Minibinder design against a STAS/SEC14 domain-containing protein from Pontibacterium

Target sequence: MALSSEFEEKDGYVIARISGVEALPNEYHEQVRLILAYCEATQCFNVLIDETEAHSCFTVKQEYELSSWLLSNPLMVKMKRIAWIGKQDKYERAKVFEGFTRIQDIDFHVFRRREGAERWLRGGSR

Starting binder: MAFELSREERRRIRKRLREESEESGESLKEVVARLISELEEAVETSTAPPDERAFGRKLLPALRDYLARHGGSEEDLILVGFLAYWFARVFR

Here is the predicted structure of the unmutated complex.
Amino acid sequence: MALSSEFEEKDGYVIARISGVEALPNEYHEQVRLILAYCEATQCFNVLIDETEAHSCFTVKQEYELSSWLLSNPLMVKMKRIAWIGKQDKYERAKVFEGFTRIQDIDFHVFRRREGAERWLRGGSR
Amino acid sequence: MAFELSREERRRIRKRLREESEESGESLKEVVARLISELEEAVETSTAPPDERAFGRKLLPALRDYLARHGGSEEDLILVGFLAYWFARVFR
Repeated sequence: MALSSEFEEKDGYVIARISGVEALPNEYHEQVRLILAYCEATQCFNVLIDETEAHSCFTVKQEYELSSWLLSNPLMVKMKRIAWIGKQDKYERAKVFEGFTRIQDIDFHVFRRREGAERWLRGGSR
Repeated sequence: MAFELSREERRRIRKRLREESEESGESLKEVVARLISELEEAVETSTAPPDERAFGRKLLPALRDYLARHGGSEEDLILVGFLAYWFARVFR
């Protein structure tokens, strides 16, 4: 069993649905690489990351490794608006990553509901 | 969109920073700067694994740089404090 990503193109943003159960180290890093590659290929850098069907068994060490990798990844500077939705028990971890991206002036935001996330990705007004 | 913490978490961080400020006589900005410096020293003297120390070496200067770029409003200090206190908890 492993993580996988499915992509859907919308008007002005991409939805990346991550699903499955992480069983091996660096599977999540590979999903992030796939997301960035898809954004590059479509030239769309507004993305909804939907982790509501993903299950992770990260250790504290793996969490550190992911955080360090994100901070040093140069492709993150190409992203415009990044919205995240996921399981309720992952919100505190997601808020920490939101903080990391904020200090790097990357527009990443955690949402509780999909509708709010998508409204923001379309420009916040319609 | 601005970074937001829950009302309770903001209060907890603000309270902790203000308590240290009152105890030391330092401004809130000085407290946060000292917190970053103390964590940098802890990273350098720690027996923690090299990758964990490397993360601290990237994060802590980034926090300092953020404050330099943004002027150190109370909201900026709460954000930096949140991340610094989080790092202190998970590093130890």

All structures and binding outcomes here come from prediction, with nothing measured in the laboratory.

Trial 1. The binder edit is W to Y at position 86, in helix 4. Computed binding goes down sharply from the start. W86 rests against target V96 and F100, and the smaller, more polar tyrosine may cover them less well in this setting. The variant cannot be placed reliably, so its contacts are unknown.

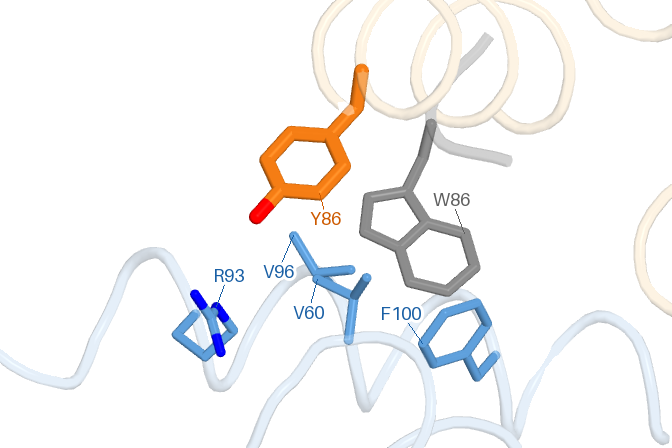
W to Y at binder position 86 near target V60, R93, V96 and F100, with the old side chain gray, the new one orange and target residues blue. Throughout, dashed lines are the polar contacts of just the one model drawn; the description keeps to bonds found in a majority of the models.

Trial 2. E becomes D at position 9, in helix 1. Predicted affinity is essentially unchanged. E9 lies near the like charge of target E92, whereas D9 makes no lasting contact. The binder shifts, its R10 pairs with target E92, and its M1 and F3 lose some packing. These changes may cancel, and the starting design stays.

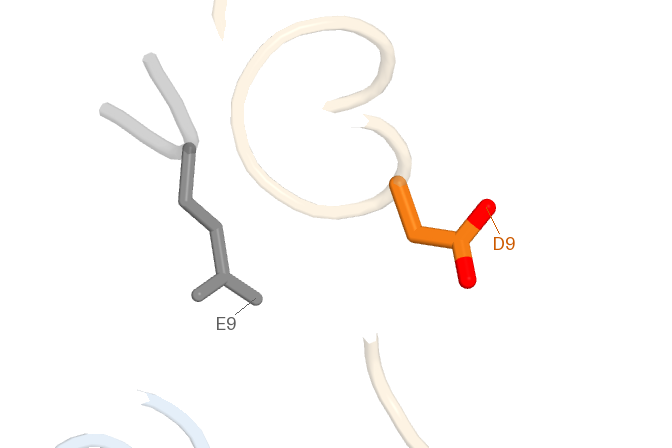
E to D at binder position 9, with the old binder overlaid on the new pose.

Trial 3. The edits are M to R at position 1, D to S at 51, A to Y at 62 and L to A at 83. Predicted affinity is far lower, and the binder's placement is uncertain. Binder M1 lies on target H109, F111 and W120, and binder L83 on target G99, F100 and I103. Lost hydrophobic contact is a plausible cause, though no edit is isolated.

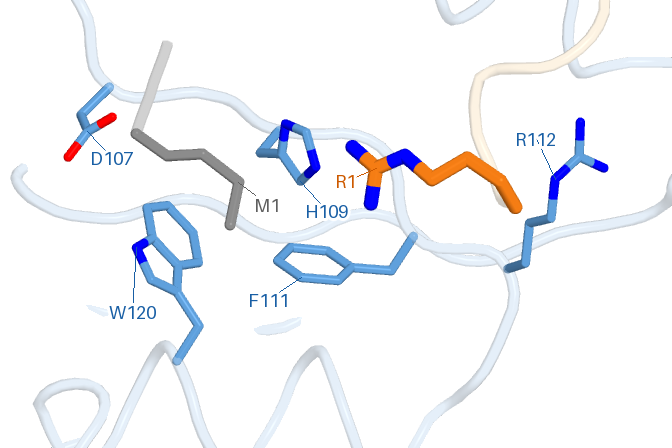
M to R at binder position 1, overlaid near target H109, F111 and W120.

Trial 4. This variant has E to R at position 52, L to T at 59, Y to K at 66 and F to S at 87. Computed binding goes down steeply, leaving no dependable pose. The original side chains meet target Y64, F100, R102 and I103. Polar replacements probably suit this largely hydrophobic surface poorly, and binder K66 could repel target R102.

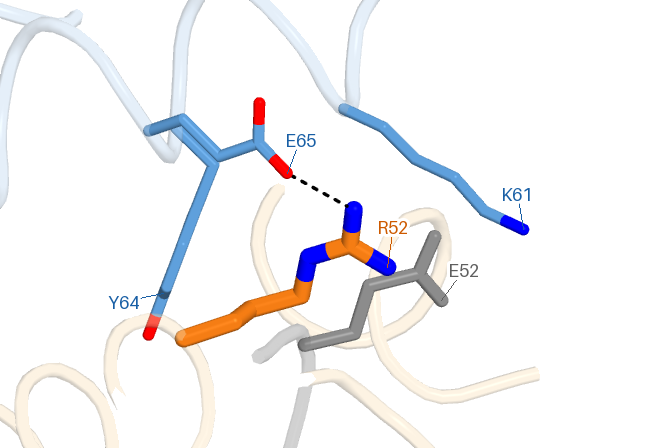
E to R at binder position 52 near target K61, Y64 and E65.

Trial 5. E changes to R at position 4, D to Q at 51, L to A at 59 and L to F at 83. The result is much lower predicted affinity and an unresolved pose. Binder D51 gives up the charge that pairs with target K61, and both leucines touching target F100 change size. Any of the edits could be responsible.

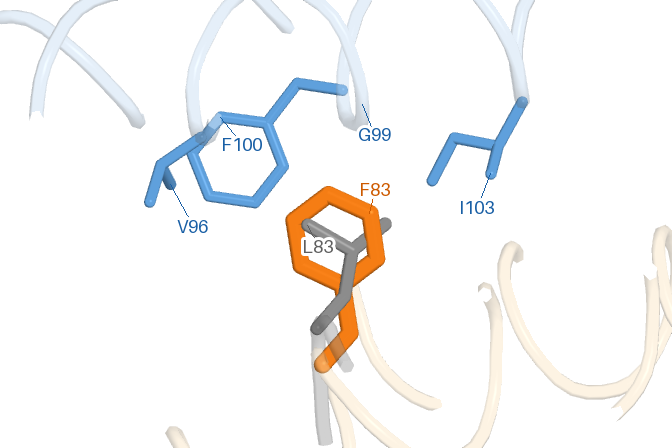
L to F at binder position 83, overlaid near target V96, G99, F100 and I103.

Trial 6. The edit is F to L at position 91, in helix 4. Computed binding goes down a long way, and no reliable complex emerges. Binder F91 has no consistent contact with the target, so the interface does not explain the loss.

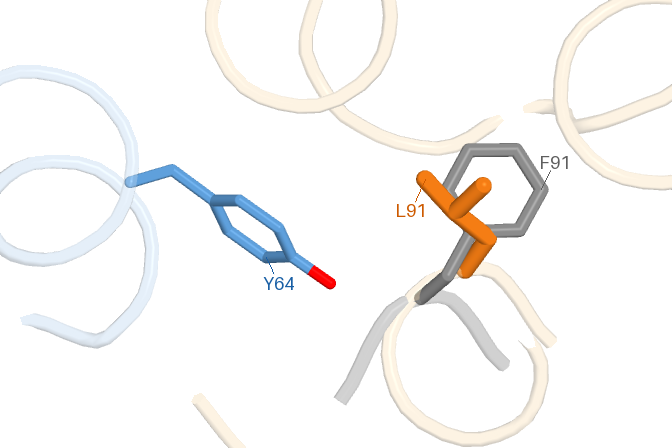
F to L at binder position 91, overlaid near target Y64.

Trial 7. F becomes Y at position 55, in helix 3. Predicted affinity is lower. The ring still touches target Y64, S67, S68 and L71 but loses F100, and the salt bridge from binder D51 to target K61 disappears. The added hydroxyl may fit poorly in this mostly nonpolar patch.

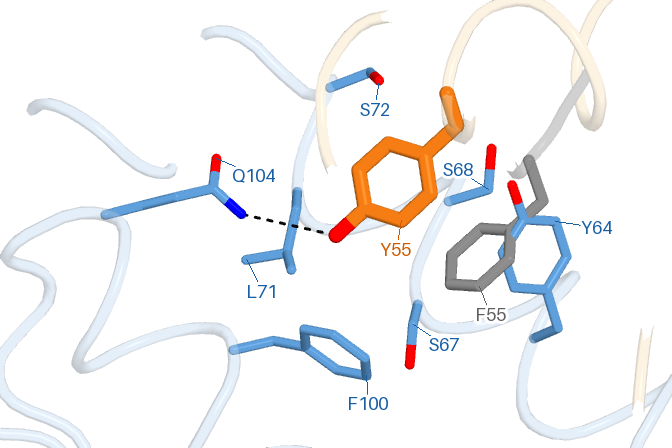
F to Y at binder position 55 near target Y64, S67, S68, L71 and F100.

Trial 8. The edits are M to E at position 1, E to D at 4, L to I at 83 and W to Y at 86. Computed binding goes down heavily, with no trustworthy placement. The last edit may suffice to explain this, given trial 1. A charge also replaces the methionine lying on target F111 and W120.

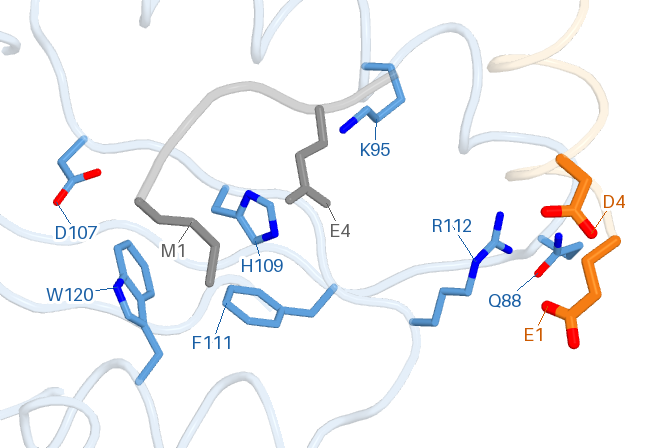
M to E at binder position 1 and E to D at 4, overlaid near target K95, H109, F111 and W120.

Trial 9. F changes to H at position 3, D to R at 51, Y to F at 66 and L to N at 83. Predicted affinity is much lower, and the pose is in doubt. Binder F66 lacks the hydroxyl for a hydrogen bond to target R102, while binder R51 could repel target K61. Positions 3 and 83 both become more polar around target G99.

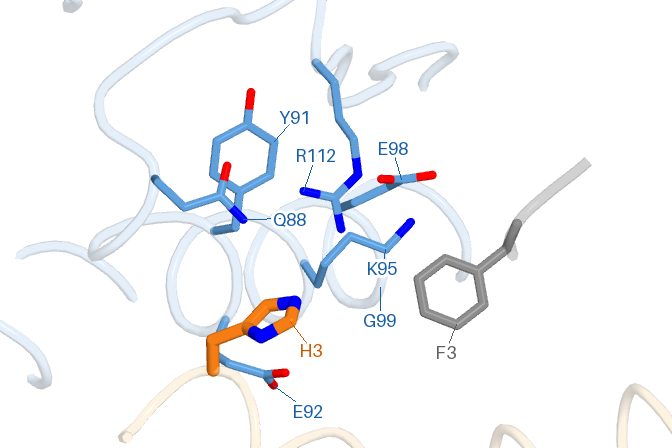
F to H at binder position 3, overlaid near target K95, E98 and G99.

Trial 10. This variant has A to L at position 2, E to G at 9, E to R at 52 and L to G at 83. Computed binding goes down greatly, without a settled pose. Glycine removes the side chain covering target G99, F100 and I103, and may loosen binder helices 1 and 4, but its share of the loss is unknown.

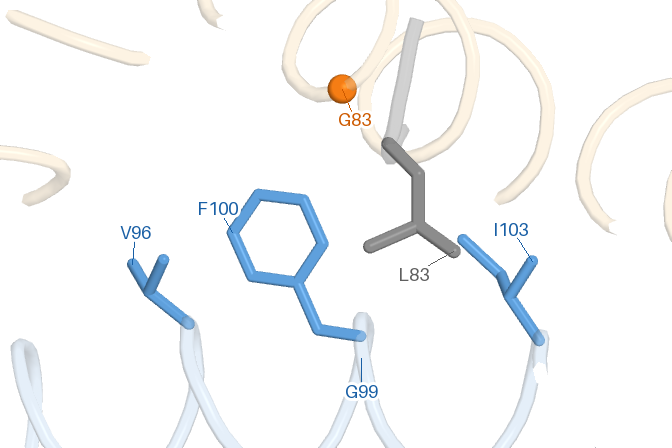
L to G at binder position 83 near target V96, G99, F100 and I103.

Trial 11. The edits are F to H at position 3, F to Y at 55, Y to V at 66 and R to P at 69. Far lower predicted affinity follows, with no credible placement. Binder R69 hydrogen-bonds to the backbone of target I103 and forms a salt bridge with target D105. A proline side chain can do neither and may disrupt helix 3. The edit at 55 is also unfavorable alone.

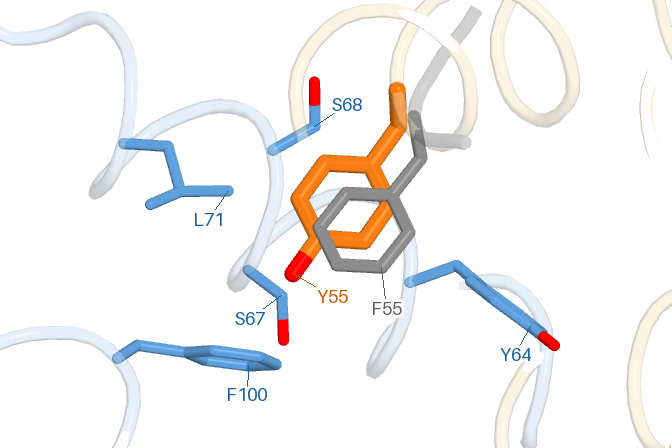
F to Y at binder position 55, overlaid near target Y64, L71 and F100.

Trial 12. E becomes Q at position 4, in the opening loop. Computed binding goes down. Q4 keeps the backbone hydrogen bond to target K95 and adds one to target R126. However, binder L83 and W86 both lose target F100, and the D51 salt bridge breaks. The lost helix packing may outweigh the new loop contact.

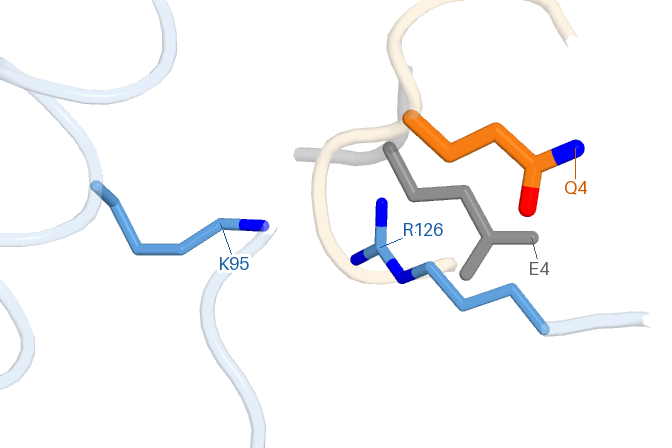
E to Q at binder position 4 near target K95 and R126.

Trial 13. The edit is K to Q at position 58, in helix 3. Predicted affinity is higher. K58 only grazes target S68 and S72, whereas Q58 lies against target Y64, and binder F55 gains target V60. A neutral side chain may settle more easily on that ring. The D51 salt bridge is lost here too, so it seems dispensable. This variant becomes the best design so far.

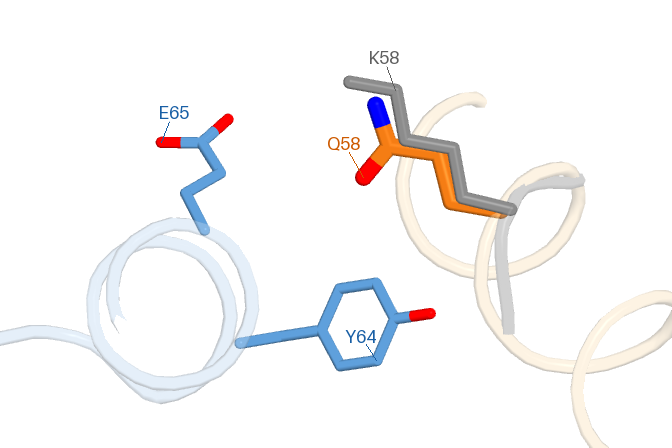
K to Q at binder position 58 near target Y64 and E65, with the old binder overlaid.

Trial 14. With Q58 in place, the edits are A to L at position 2, E to Y at 4, R to I at 69 and L to S at 79. Computed binding goes down sharply from the best design so far, and the pose is unreliable. Isoleucine cannot reproduce the polar bonds of binder R69, and serine offers target R102 and I103 little packing. Both may contribute.

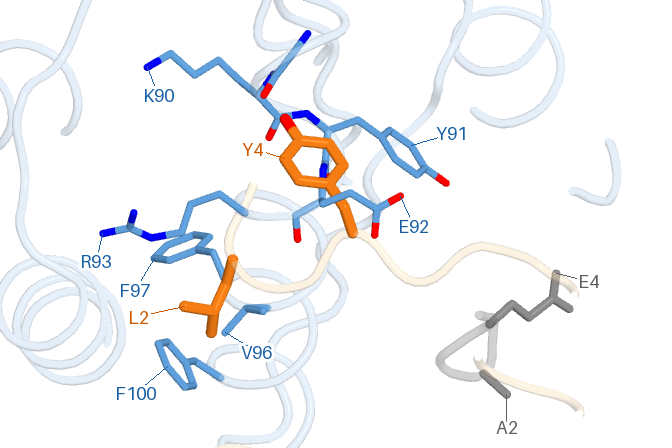
E to Y at binder position 4 and A to L at 2, overlaid near target E92, R93 and V96.

Trial 15. F becomes L at position 82, in helix 4. Predicted affinity is far lower. F82 sits against target V96, but L82 holds no regular contact. The binder shifts and its F3 reaches V96 instead. Leucine may lack the reach or flat surface needed here.

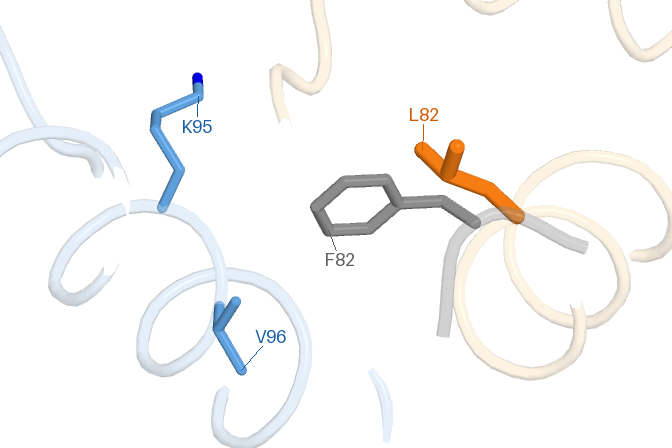
F to L at binder position 82 near target K95 and V96.

Trial 16. The edits are A to G at position 2, L to V at 79, W to Y at 86 and F to L at 87. Computed binding goes up, and the binder shifts. Y86 gives up tryptophan's contacts with target V60 and F100, keeps V96, gains E92 and hydrogen-bonds to R93. Binder L87 now covers target F100, where F87 had no stable contact. V79 keeps target R102 and trades I103 for E98, while G2 only brushes the target. L87 may make up for what Y86 vacates, which would fit the contrast with trial 1, but no single edit can be credited. All four carry forward.

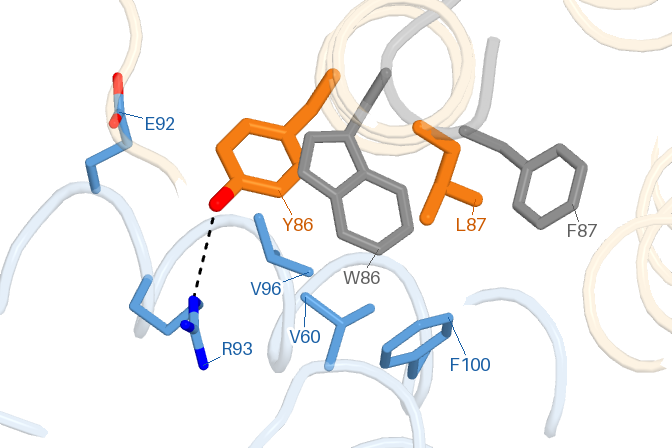
W to Y at binder position 86 and F to L at 87 near target V60, E92, R93, V96 and F100.

Trial 17. F changes to G at position 55, A to V at 62, E to W at 75 and V to E at 79. Predicted affinity is much lower than for the best design so far, with no convincing pose. The binder loses the ring lying on target V60, K61 and Y64, and the acid that pairs with target R126. Its new E79 could also repel target E98.

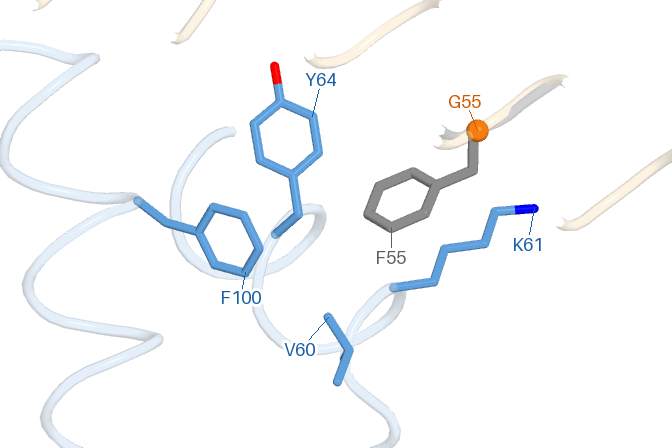
F to G at binder position 55, overlaid near target V60, K61, Y64 and F100.

The overall best is the trial 16 design, which also carries Q58. Its interface is confidently modelled, and its predicted affinity is far higher than at the start.

Final binder: MGFELSREERRRIRKRLREESEESGESLKEVVARLISELEEAVETSTAPPDERAFGRQLLPALRDYLARHGGSEEDLIVVGFLAYYLARVFR

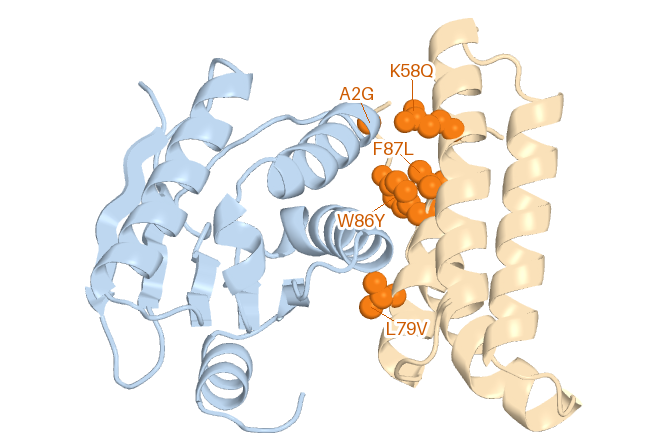
The final complex, with the target pale blue, the binder pale orange and side chains that differ from the start as orange spheres.

The predictions favor a binder whose helices 3 and 4 cover target V60, Y64, V96, G99, F100 and I103 with hydrophobic side chains. In the final model, binder F55, L59, L63, Y66, V80, L83 and L87 do much of this work. Phenylalanine is preferred to tyrosine at binder position 55, and to leucine at 82 and 91. Neutral glutamine is favored over lysine at 58, although its contact with target Y64 does not persist in the final pose.

Around this patch, the modelled interface uses complementary charges: binder R10 with target E92, R69 with D105, E75 with R126 and D76 with R102. Binder Y86 adds a hydrogen bond to target R93, but is favored only in the combination that includes V79 and L87. The predictions argue against tyrosine at 86 alone and, less firmly because those edits came in groups, against stripping hydrophobic side chains from 55, 59 or 83 or removing the arginine at 69.